Student: The target is a four helix bundle protein from a Gemmatimonadaceae bacterium.

Target sequence: MQDHRQLRVWKHAHDLAIRVRRATGNFPATGYGSLQSQAVRAAESIVFNIAEGCGAESPREFARYLDISIKSSFELEAECELAKDYGVLADDAWEDLDASIISTRRMLFALRKKVLLSPHARRVARREAAPS

Starting binder: QDLAEELRAILASSHGSSRAEDAAEAVMDLFKAIKKALNENGDAEERAELLADLMDFIDFFASFLSPEQAQQFKQLIKEEMAKS

A model of the two together, with the target as the first chain:
């Protein structure tokens, strides 16, 4: 079991969720509540599933949680792009969020790869440490 | 060699070109790492676990795609596995 607060990707996703809530809080008072709610939920889903994965009993279970986070990152990206195209998210705010979403997703894939291969990585490290 | 281009094309029809490049790069990176691990591993149980994880990953990406695109994606992976 791993402490999620020590993961770089968790810190990045946590910051992203705060920024998404702030950015969507600036939406017009009516007409955009569904989009606001969906974007906030997608951003929070990234954070929560990383933390749940750290409590997973196996590497495959951890990877499954990370897959949910990855899926949520694509959803969030689409929602932010739609908000930009509707004109309720300023272009510069969208650029910051979009870059952060992409960076978070790349970190999620990297962590997923590491988690998937952790039993094999231990086997390879054991081979390199052992006499040939 | 063409797997990355074909993956980008499939993903672009589902998610747009900017997301397609990002996702395809990540898919290729993980796929290469799994192939390397399989080539280095003689333990039947660990190989079976790696293959199961690969199938889970393939199914995950297929879930973004139409049934037709998912079939194309899975076929491209099978072909690439057969090469090396």
């Amino acid at each position: 079991m791993q402490d999620h607060r020590q993961l770089r990707v968790w810190k990045h996703a946590h910051d992203l969720a705060i920024r998404v809530r702030r950015a969507t809080g600036n939406f017009p008072a009516t007409g955009y509540g569904s989009l606001q709610s969906q974007a906030v939920r997608a951003a929070e889903s990234i954070v929560f599933n990383i933390a749940e994965g750290c409590g997973a009993e196996s590497p495959r279970e951890f990877a499954r949680y990370l897959d949910i986070s990855i899926k949520s990152s694509f959803e969030l990206e689409a929602e932010c792009e739609l908000a930009k195209d509707y004109g309720v998210l300023a272009d510069d705010a969208w650029e910051d969020l979009d870059a952060s979403i992409i960076s978070t997703r790349r970190m999620l894939f990297a962590l997923r790869k590491k988690v998937l291969l952790s039993p094999h990585a231990r086997r390879v490290a054991r081979r390199e440490a052992a006499p040939s | 060699q063409d797997l990355a281009e074909e993956l980008r094309a499939i993903l672009a029809s589902s998610h747009g070109s900017s997301r397609a490049e990002d996702a395809a790069e990540a898919v290729m990176d993980l796929f290469k790492a799994i192939k390397k691990a399989l080539n280095e591993n003689g333990d039947a149980e660990e190989r079976a676990e790696l293959l199961a994880d690969l199938m889970d990953f393939i199914d995950f990406f297929a879930s973004f795609l139409s049934p037709e695109q998912a079939q194309q994606f899975k076929q491209l992976i099978k072909e690439e596995m057969a090469k090396s």

Tutor: Every structure and binding effect we discuss is a computational prediction, not a measurement.

Student: The first step pairs R19D with D53E. Binder Arg19 rests on target Phe74, while Asp53 lies against target Leu116 and forms a salt bridge with Arg60. Would the pair be expected to raise or lower binding?

Tutor: Lower it sharply, most likely. No reliable bound arrangement emerges. Asp19 reverses a charge and offers the aromatic ring less surface, but either edit could be responsible. The starting design remains the parent.

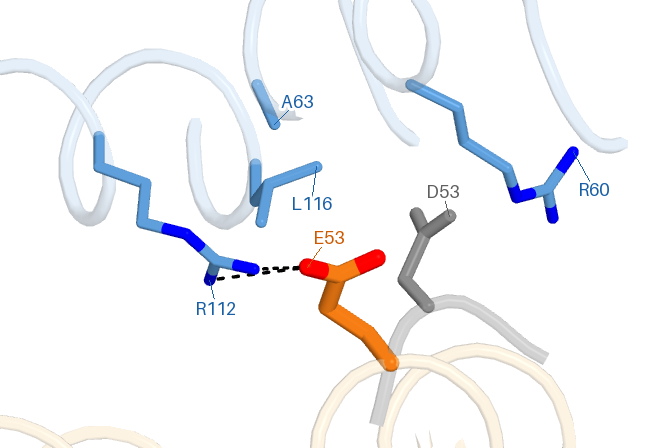
D53E is shown with target Arg60, Arg112 and Leu116; in close-ups, the old side chain is gray, the new one orange and target residues blue. Here and below, any dashes link polar atoms that lie close in one sampled model; the discussion ignores those that don't recur across predictions.

Student: Next come R19S and F60Y. Binder Arg19 touches target Phe74, and Phe60 lies against target Asp67, Ile70 and Lys71. Is predicted binding tighter or looser?

Tutor: Much tighter, so both edits enter the parent. Ser19 keeps Phe74 and hydrogen-bonds to target Glu77. Tyr60 keeps Asp67 and Lys71 but leaves Ile70. Elsewhere, binder Ala37 and Asn41 gain backbone hydrogen bonds with target His120 and Arg127, respectively. Hydroxyl groups may suit these partly charged surroundings, though neither edit can take the credit alone.

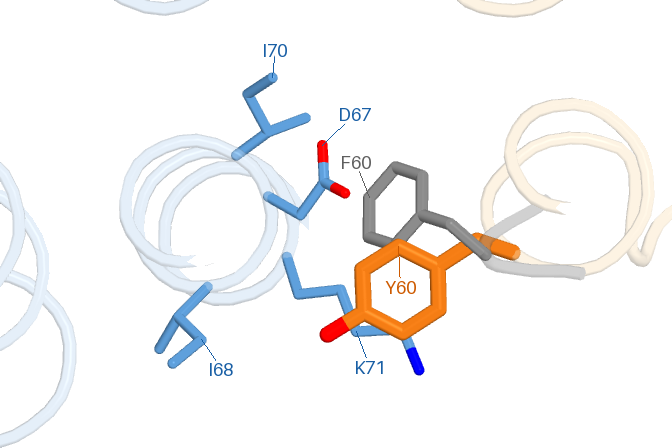
F60Y is shown with target Asp67, Ile70 and Lys71.

Student: In this parent, binder Asp53 pairs with target Arg112 and touches Leu116. In what direction, if any, would D53E alone move binding?

Tutor: Downward, in the prediction. Glu53 keeps Leu116 but trades Arg112 for salt bridges with target Arg60 and Arg64. The longer side chain may draw the charge away from a more useful partner. This loss is milder than in the first step, hinting that R19D contributed there, although the parents differ.

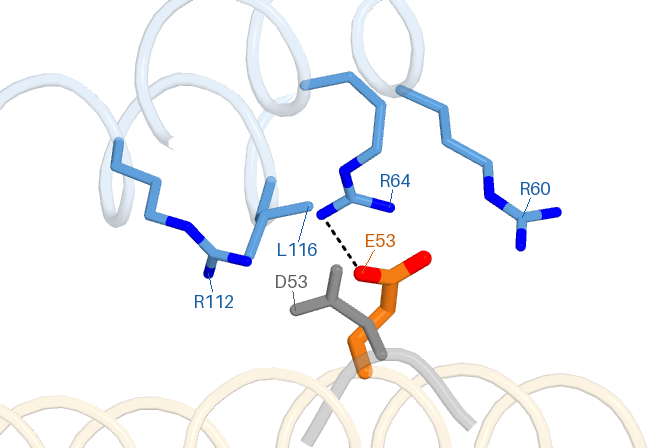
D53E is shown with target Arg60, Arg64, Arg112 and Leu116.

Student: Leu30, in the binder's second helix, only grazes target Arg112, Lys113 and Leu116. Does L30I improve predicted binding?

Tutor: No, it makes it far worse, and the complex cannot be placed with confidence. Such light contacts hardly explain that. Isoleucine branches close to the backbone, which might disturb the binder's own helix packing.

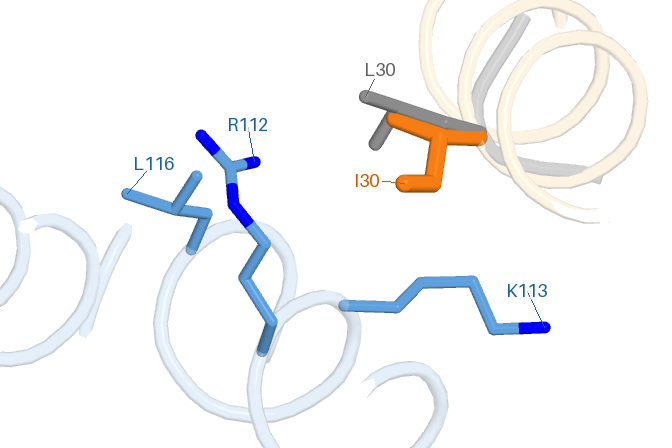
L30I is shown with target Arg112, Lys113 and Leu116.

Student: On the same helix, Ala26 sits against target Phe109. Does the A26S variant gain or lose affinity compared with the parent?

Tutor: It is predicted to lose affinity. Ser26 still meets Phe109, but the binder shifts. Its Asp22 loses a salt bridge to target Arg105, and its Asp29 stops resting on Lys113, despite new contacts elsewhere. An aromatic face probably suits a methyl group better than a polar hydroxyl.

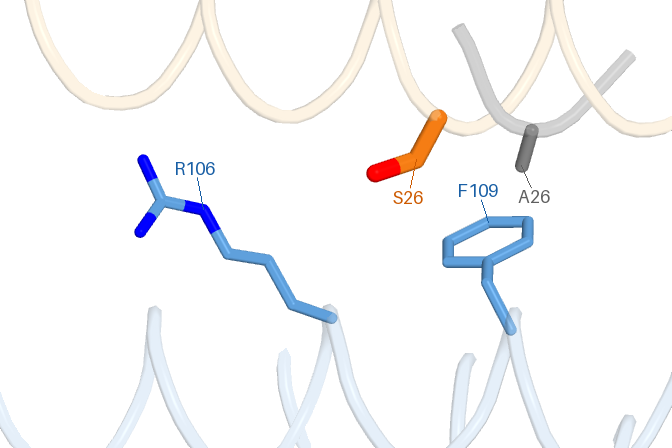
A26S is shown with target Arg106 and Phe109.

Student: Leu50, in the binder's third helix, nestles against target Leu116 and Leu117. Does the L50P variant outperform the parent?

Tutor: No, it is expected to underperform badly, with no dependable bound structure. Proline cannot donate a helical backbone hydrogen bond, so it probably distorts the helix while also giving up leucine's hydrophobic reach.

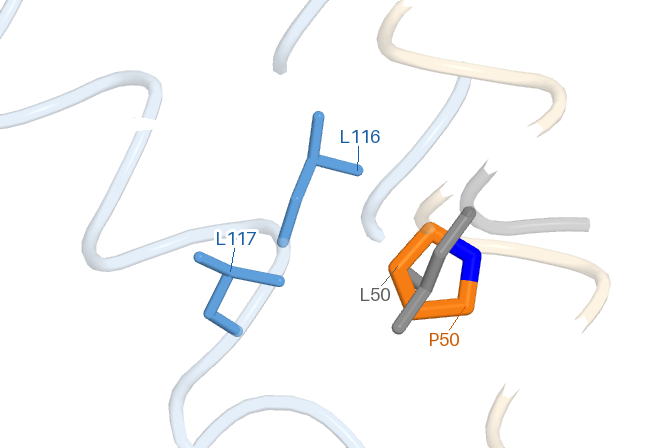
L50P is shown with target Leu116 and Leu117.

Student: Binder Phe61 contacts target Asp67, Ile70 and Phe109. Would F61Y be expected to raise or lower binding?

Tutor: Lower it greatly, most likely. Tyr61 keeps those neighbors, adds Phe74 and hydrogen-bonds to Asp67. Farther away, though, binder Asn41 lets go of target Arg127, and binder Glu46 no longer leans on His120. The local contacts don't explain the loss; perhaps burying a hydroxyl here costs more than its bond repays.

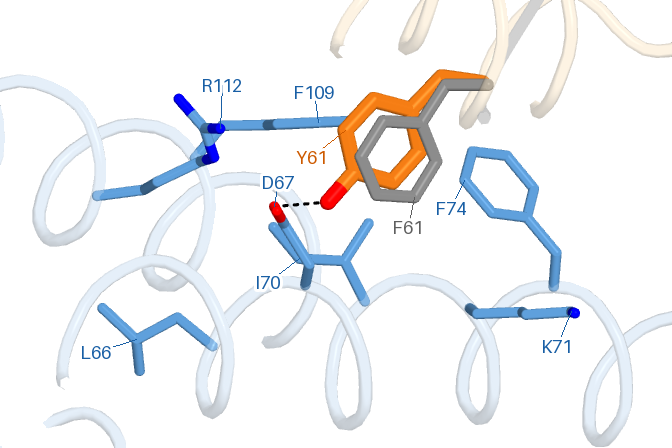
F61Y is shown with target Asp67, Ile70, Phe74 and Phe109.

Student: A helical turn earlier, binder Phe57 presses on target Phe109 and Arg112. Is predicted binding tighter or looser after F57Y?

Tutor: Far looser, and the binder's placement becomes uncertain. The hydroxyl is the only addition, so this site may lack either room for it or a polar partner.

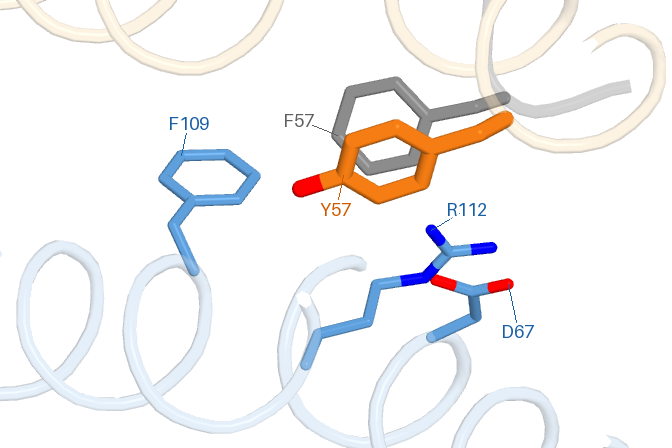
F57Y is shown with target Asp67, Phe109 and Arg112.

Student: Binder Ile34 just brushes target Leu116 and Leu117. Which way, if any, would I34L move binding?

Tutor: Steeply downward, by prediction, with no convincing complex. The swap preserves size and hydrophobicity, so shape may matter, possibly within the binder itself. The faint target contacts don't settle it.

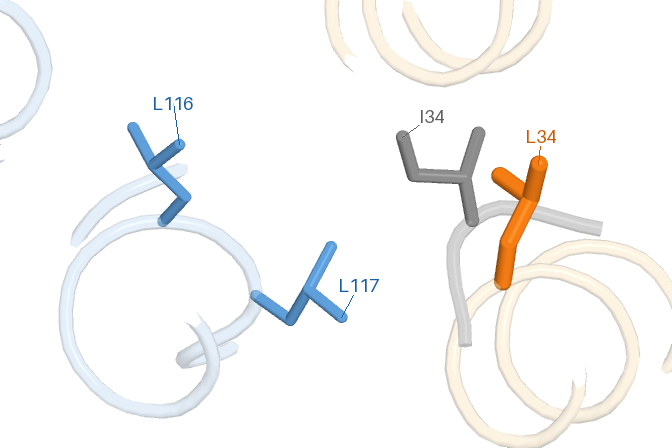
I34L is shown with target Leu116 and Leu117.

Student: Now take A26Y with E46G. Binder Ala26 touches target Phe109, while Glu46 rests on and hydrogen-bonds to target His120 and pairs with Arg123. Do these edits improve predicted binding?

Tutor: No, they make it much worse. Tyr26 keeps Phe109 and hydrogen-bonds to target Arg112, but Gly46 holds no lasting contact. The binder moves, its Ala33 leaving target Lys113 and its Ala37 leaving His120. The bulky ring could wedge the helices apart, or the missing acid could release that end of the interface.

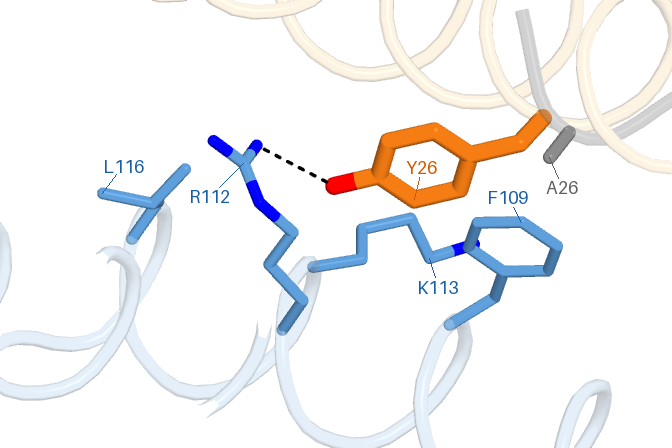
A26Y is shown with target Phe109, Arg112, Lys113 and Leu116.

Student: Another step combines A26V and D56N. Binder Ala26 lies on target Phe109, and Asp56 forms a salt bridge with target Arg60. Does this variant gain or lose affinity?

Tutor: It loses a great deal of predicted affinity and has no trustworthy docked position. Valine may crowd Phe109, and asparagine removes the charge facing Arg60. Every replacement so far at position 26 fits a preference for a small nonpolar residue, but only serine is tested alone.

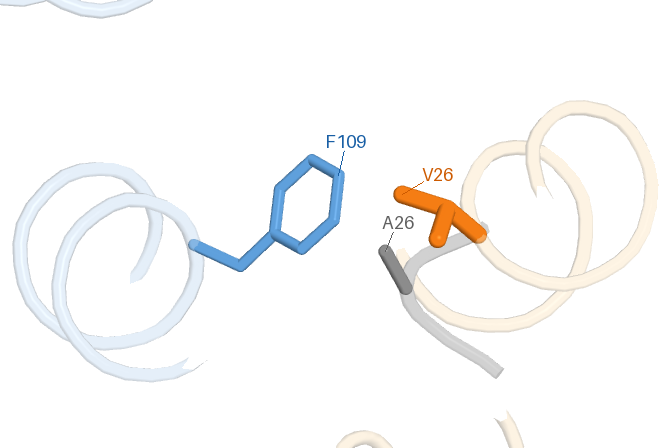
A26V is shown with target Phe109.

Student: What about S19K with N41L? Binder Ser19 touches target Phe74 and hydrogen-bonds to Glu77, while Asn41, in a loop, hydrogen-bonds to target Arg127. Does the variant outperform the parent?

Tutor: No, it falls far behind in the prediction, without a well-defined complex. Lysine might fit less neatly than serine, and leucine cannot make side-chain hydrogen bonds. Their effects can't be separated.

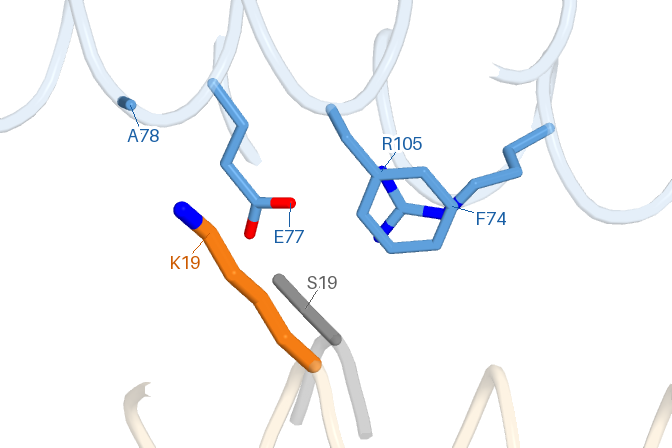
S19K is shown with target Phe74, Glu77 and Arg105.

Student: Back to binder Leu30 and its glancing contact with target Arg112, Lys113 and Leu116. Would L30E be expected to raise or lower binding?

Tutor: Lower it severely, most likely; no credible binding mode appears. Positive neighbors might seem to invite an acid. Taken with L30I, though, this suggests the position needs both leucine's shape and its hydrophobicity.

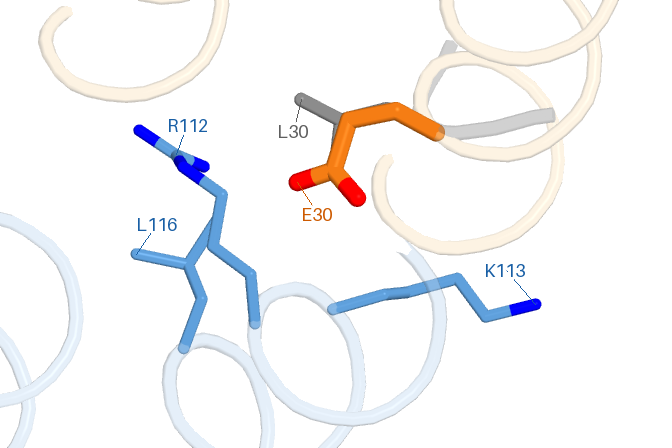
L30E, laid onto the parent's pose, is shown with target Arg112, Lys113 and Leu116.

Student: Then D29E with L30K. Binder Asp29 lies against target Lys113 in a salt bridge, and Leu30 skims that same patch. Is predicted binding tighter or looser?

Tutor: Much looser, again with no secure placement. Lys30 would bring positive charge toward an already positive surface, and it removes the apparently important leucine. Glu29 keeps its charge, but its own effect is unknown.

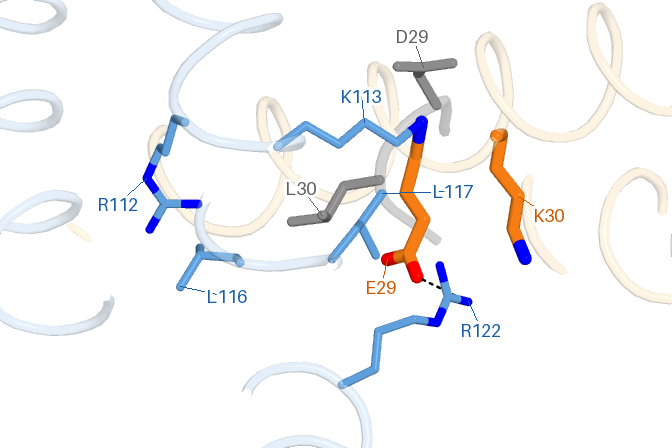
D29E and L30K are shown with target Arg112, Lys113, Leu116 and Leu117.

Student: Consider E46Q with A52Y. Binder Glu46 engages target His120 and Arg123, and Ala52 scarcely reaches target Arg60. In what direction would binding move?

Tutor: Far downward, as modelled, leaving the complex unresolved. Glutamine cannot keep the salt bridge, and tyrosine adds considerable bulk. Both variants lacking the acid at position 46 fare poorly, though each carries another edit.

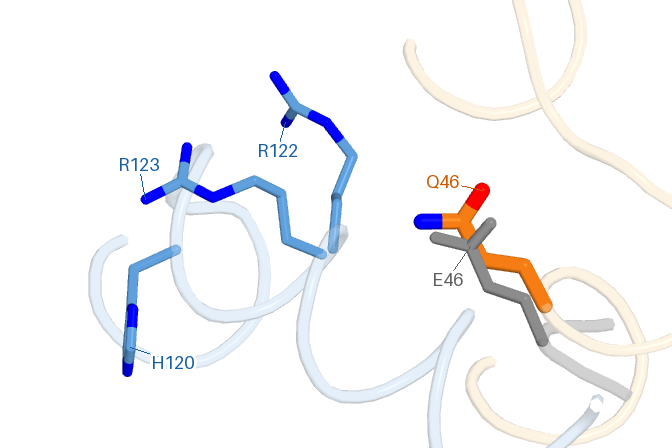
E46Q is shown with target His120, Arg122 and Arg123.

Student: Ala33, in the binder's second helix, rests on target Lys113. Does A33G improve predicted binding?

Tutor: Yes, and it joins the parent. Gly33 only grazes target Leu117, but binder Ile34 now settles against that leucine, and binder Glu46 gains a salt bridge to target Arg122. Binder Ala37 loses His120, and Asn41 loses its backbone bond to Arg127. Glycine usually destabilizes helices, yet removing the methyl may let these surfaces fit more closely.

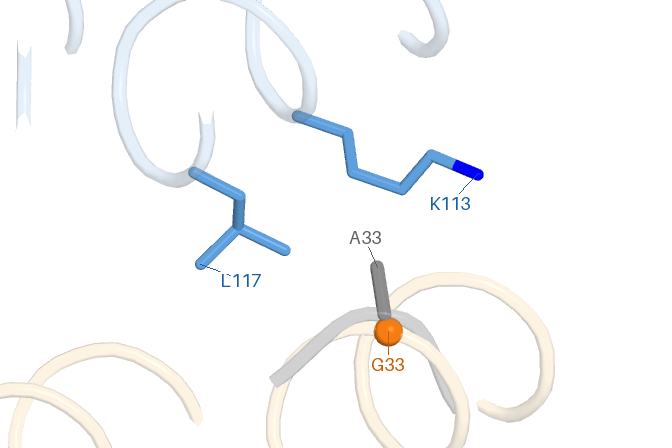
A33G is shown with target Lys113 and Leu117.

Student: Next are D22N and N41S. Binder Asp22 forms salt bridges with target Arg105 and Arg106, and Asn41 now has a backbone hydrogen bond with target Arg122. Does this variant gain or lose affinity?

Tutor: It is predicted to lose heavily, with no believable bound structure. Neutralizing an acid held by arginines is a plausible cause, but serine could also reshape the loop.

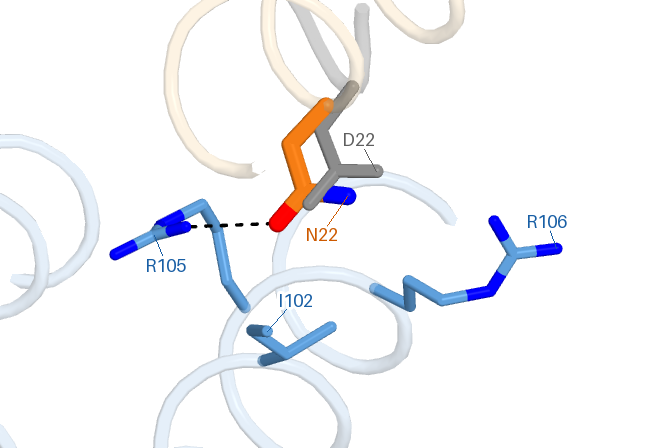
D22N is shown with target Ile102, Arg105 and Arg106.

Student: Which design comes out best overall?

Tutor: The one carrying R19S, F60Y and A33G. It is predicted to bind far better than the starting design, with a confidently modelled interface.

Final binder: QDLAEELRAILASSHGSSSAEDAAEAVMDLFKGIKKALNENGDAEERAELLADLMDFIDYFASFLSPEQAQQFKQLIKEEMAKS

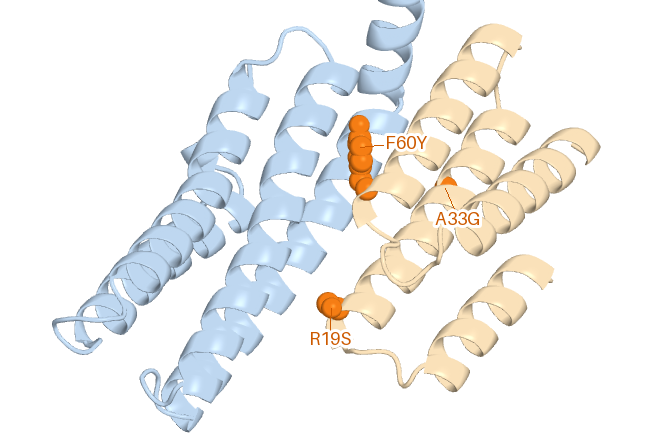
The whole final complex is shown with the target pale blue, the binder pale orange and side chains that differ from the start as orange spheres.

Student: So what does this target want from a binder?

Tutor: The predictions favor a closely fitted hydrophobic center bordered by acids. Binder Ala26, Phe57 and Phe61 gather around target Phe109. Leu30 meets target Lys113, and Ile34 and Leu50 cover target Leu117, with tiny Gly33 apparently making room.

Around them, binder Asp22 pairs with target Arg105 and Arg106, Asp29 with Lys113, Asp53 with Arg112, and Glu46 with Arg122 and Arg126. Binder Ala37 and Asn41 add backbone hydrogen bonds with target Arg122. Small polar Ser19 by target Phe74 and aromatic Tyr60 by target Lys71 are favored as a pair.

The predictions argue against adding hydroxyls at binder positions 26, 57 and 61, reshaping Leu30 or Ile34, charging position 30, putting proline at 50 and lengthening Asp53. Keeping the acids at 22, 46 and 56 and avoiding bulk at 26 also look prudent, though that evidence comes only from paired edits.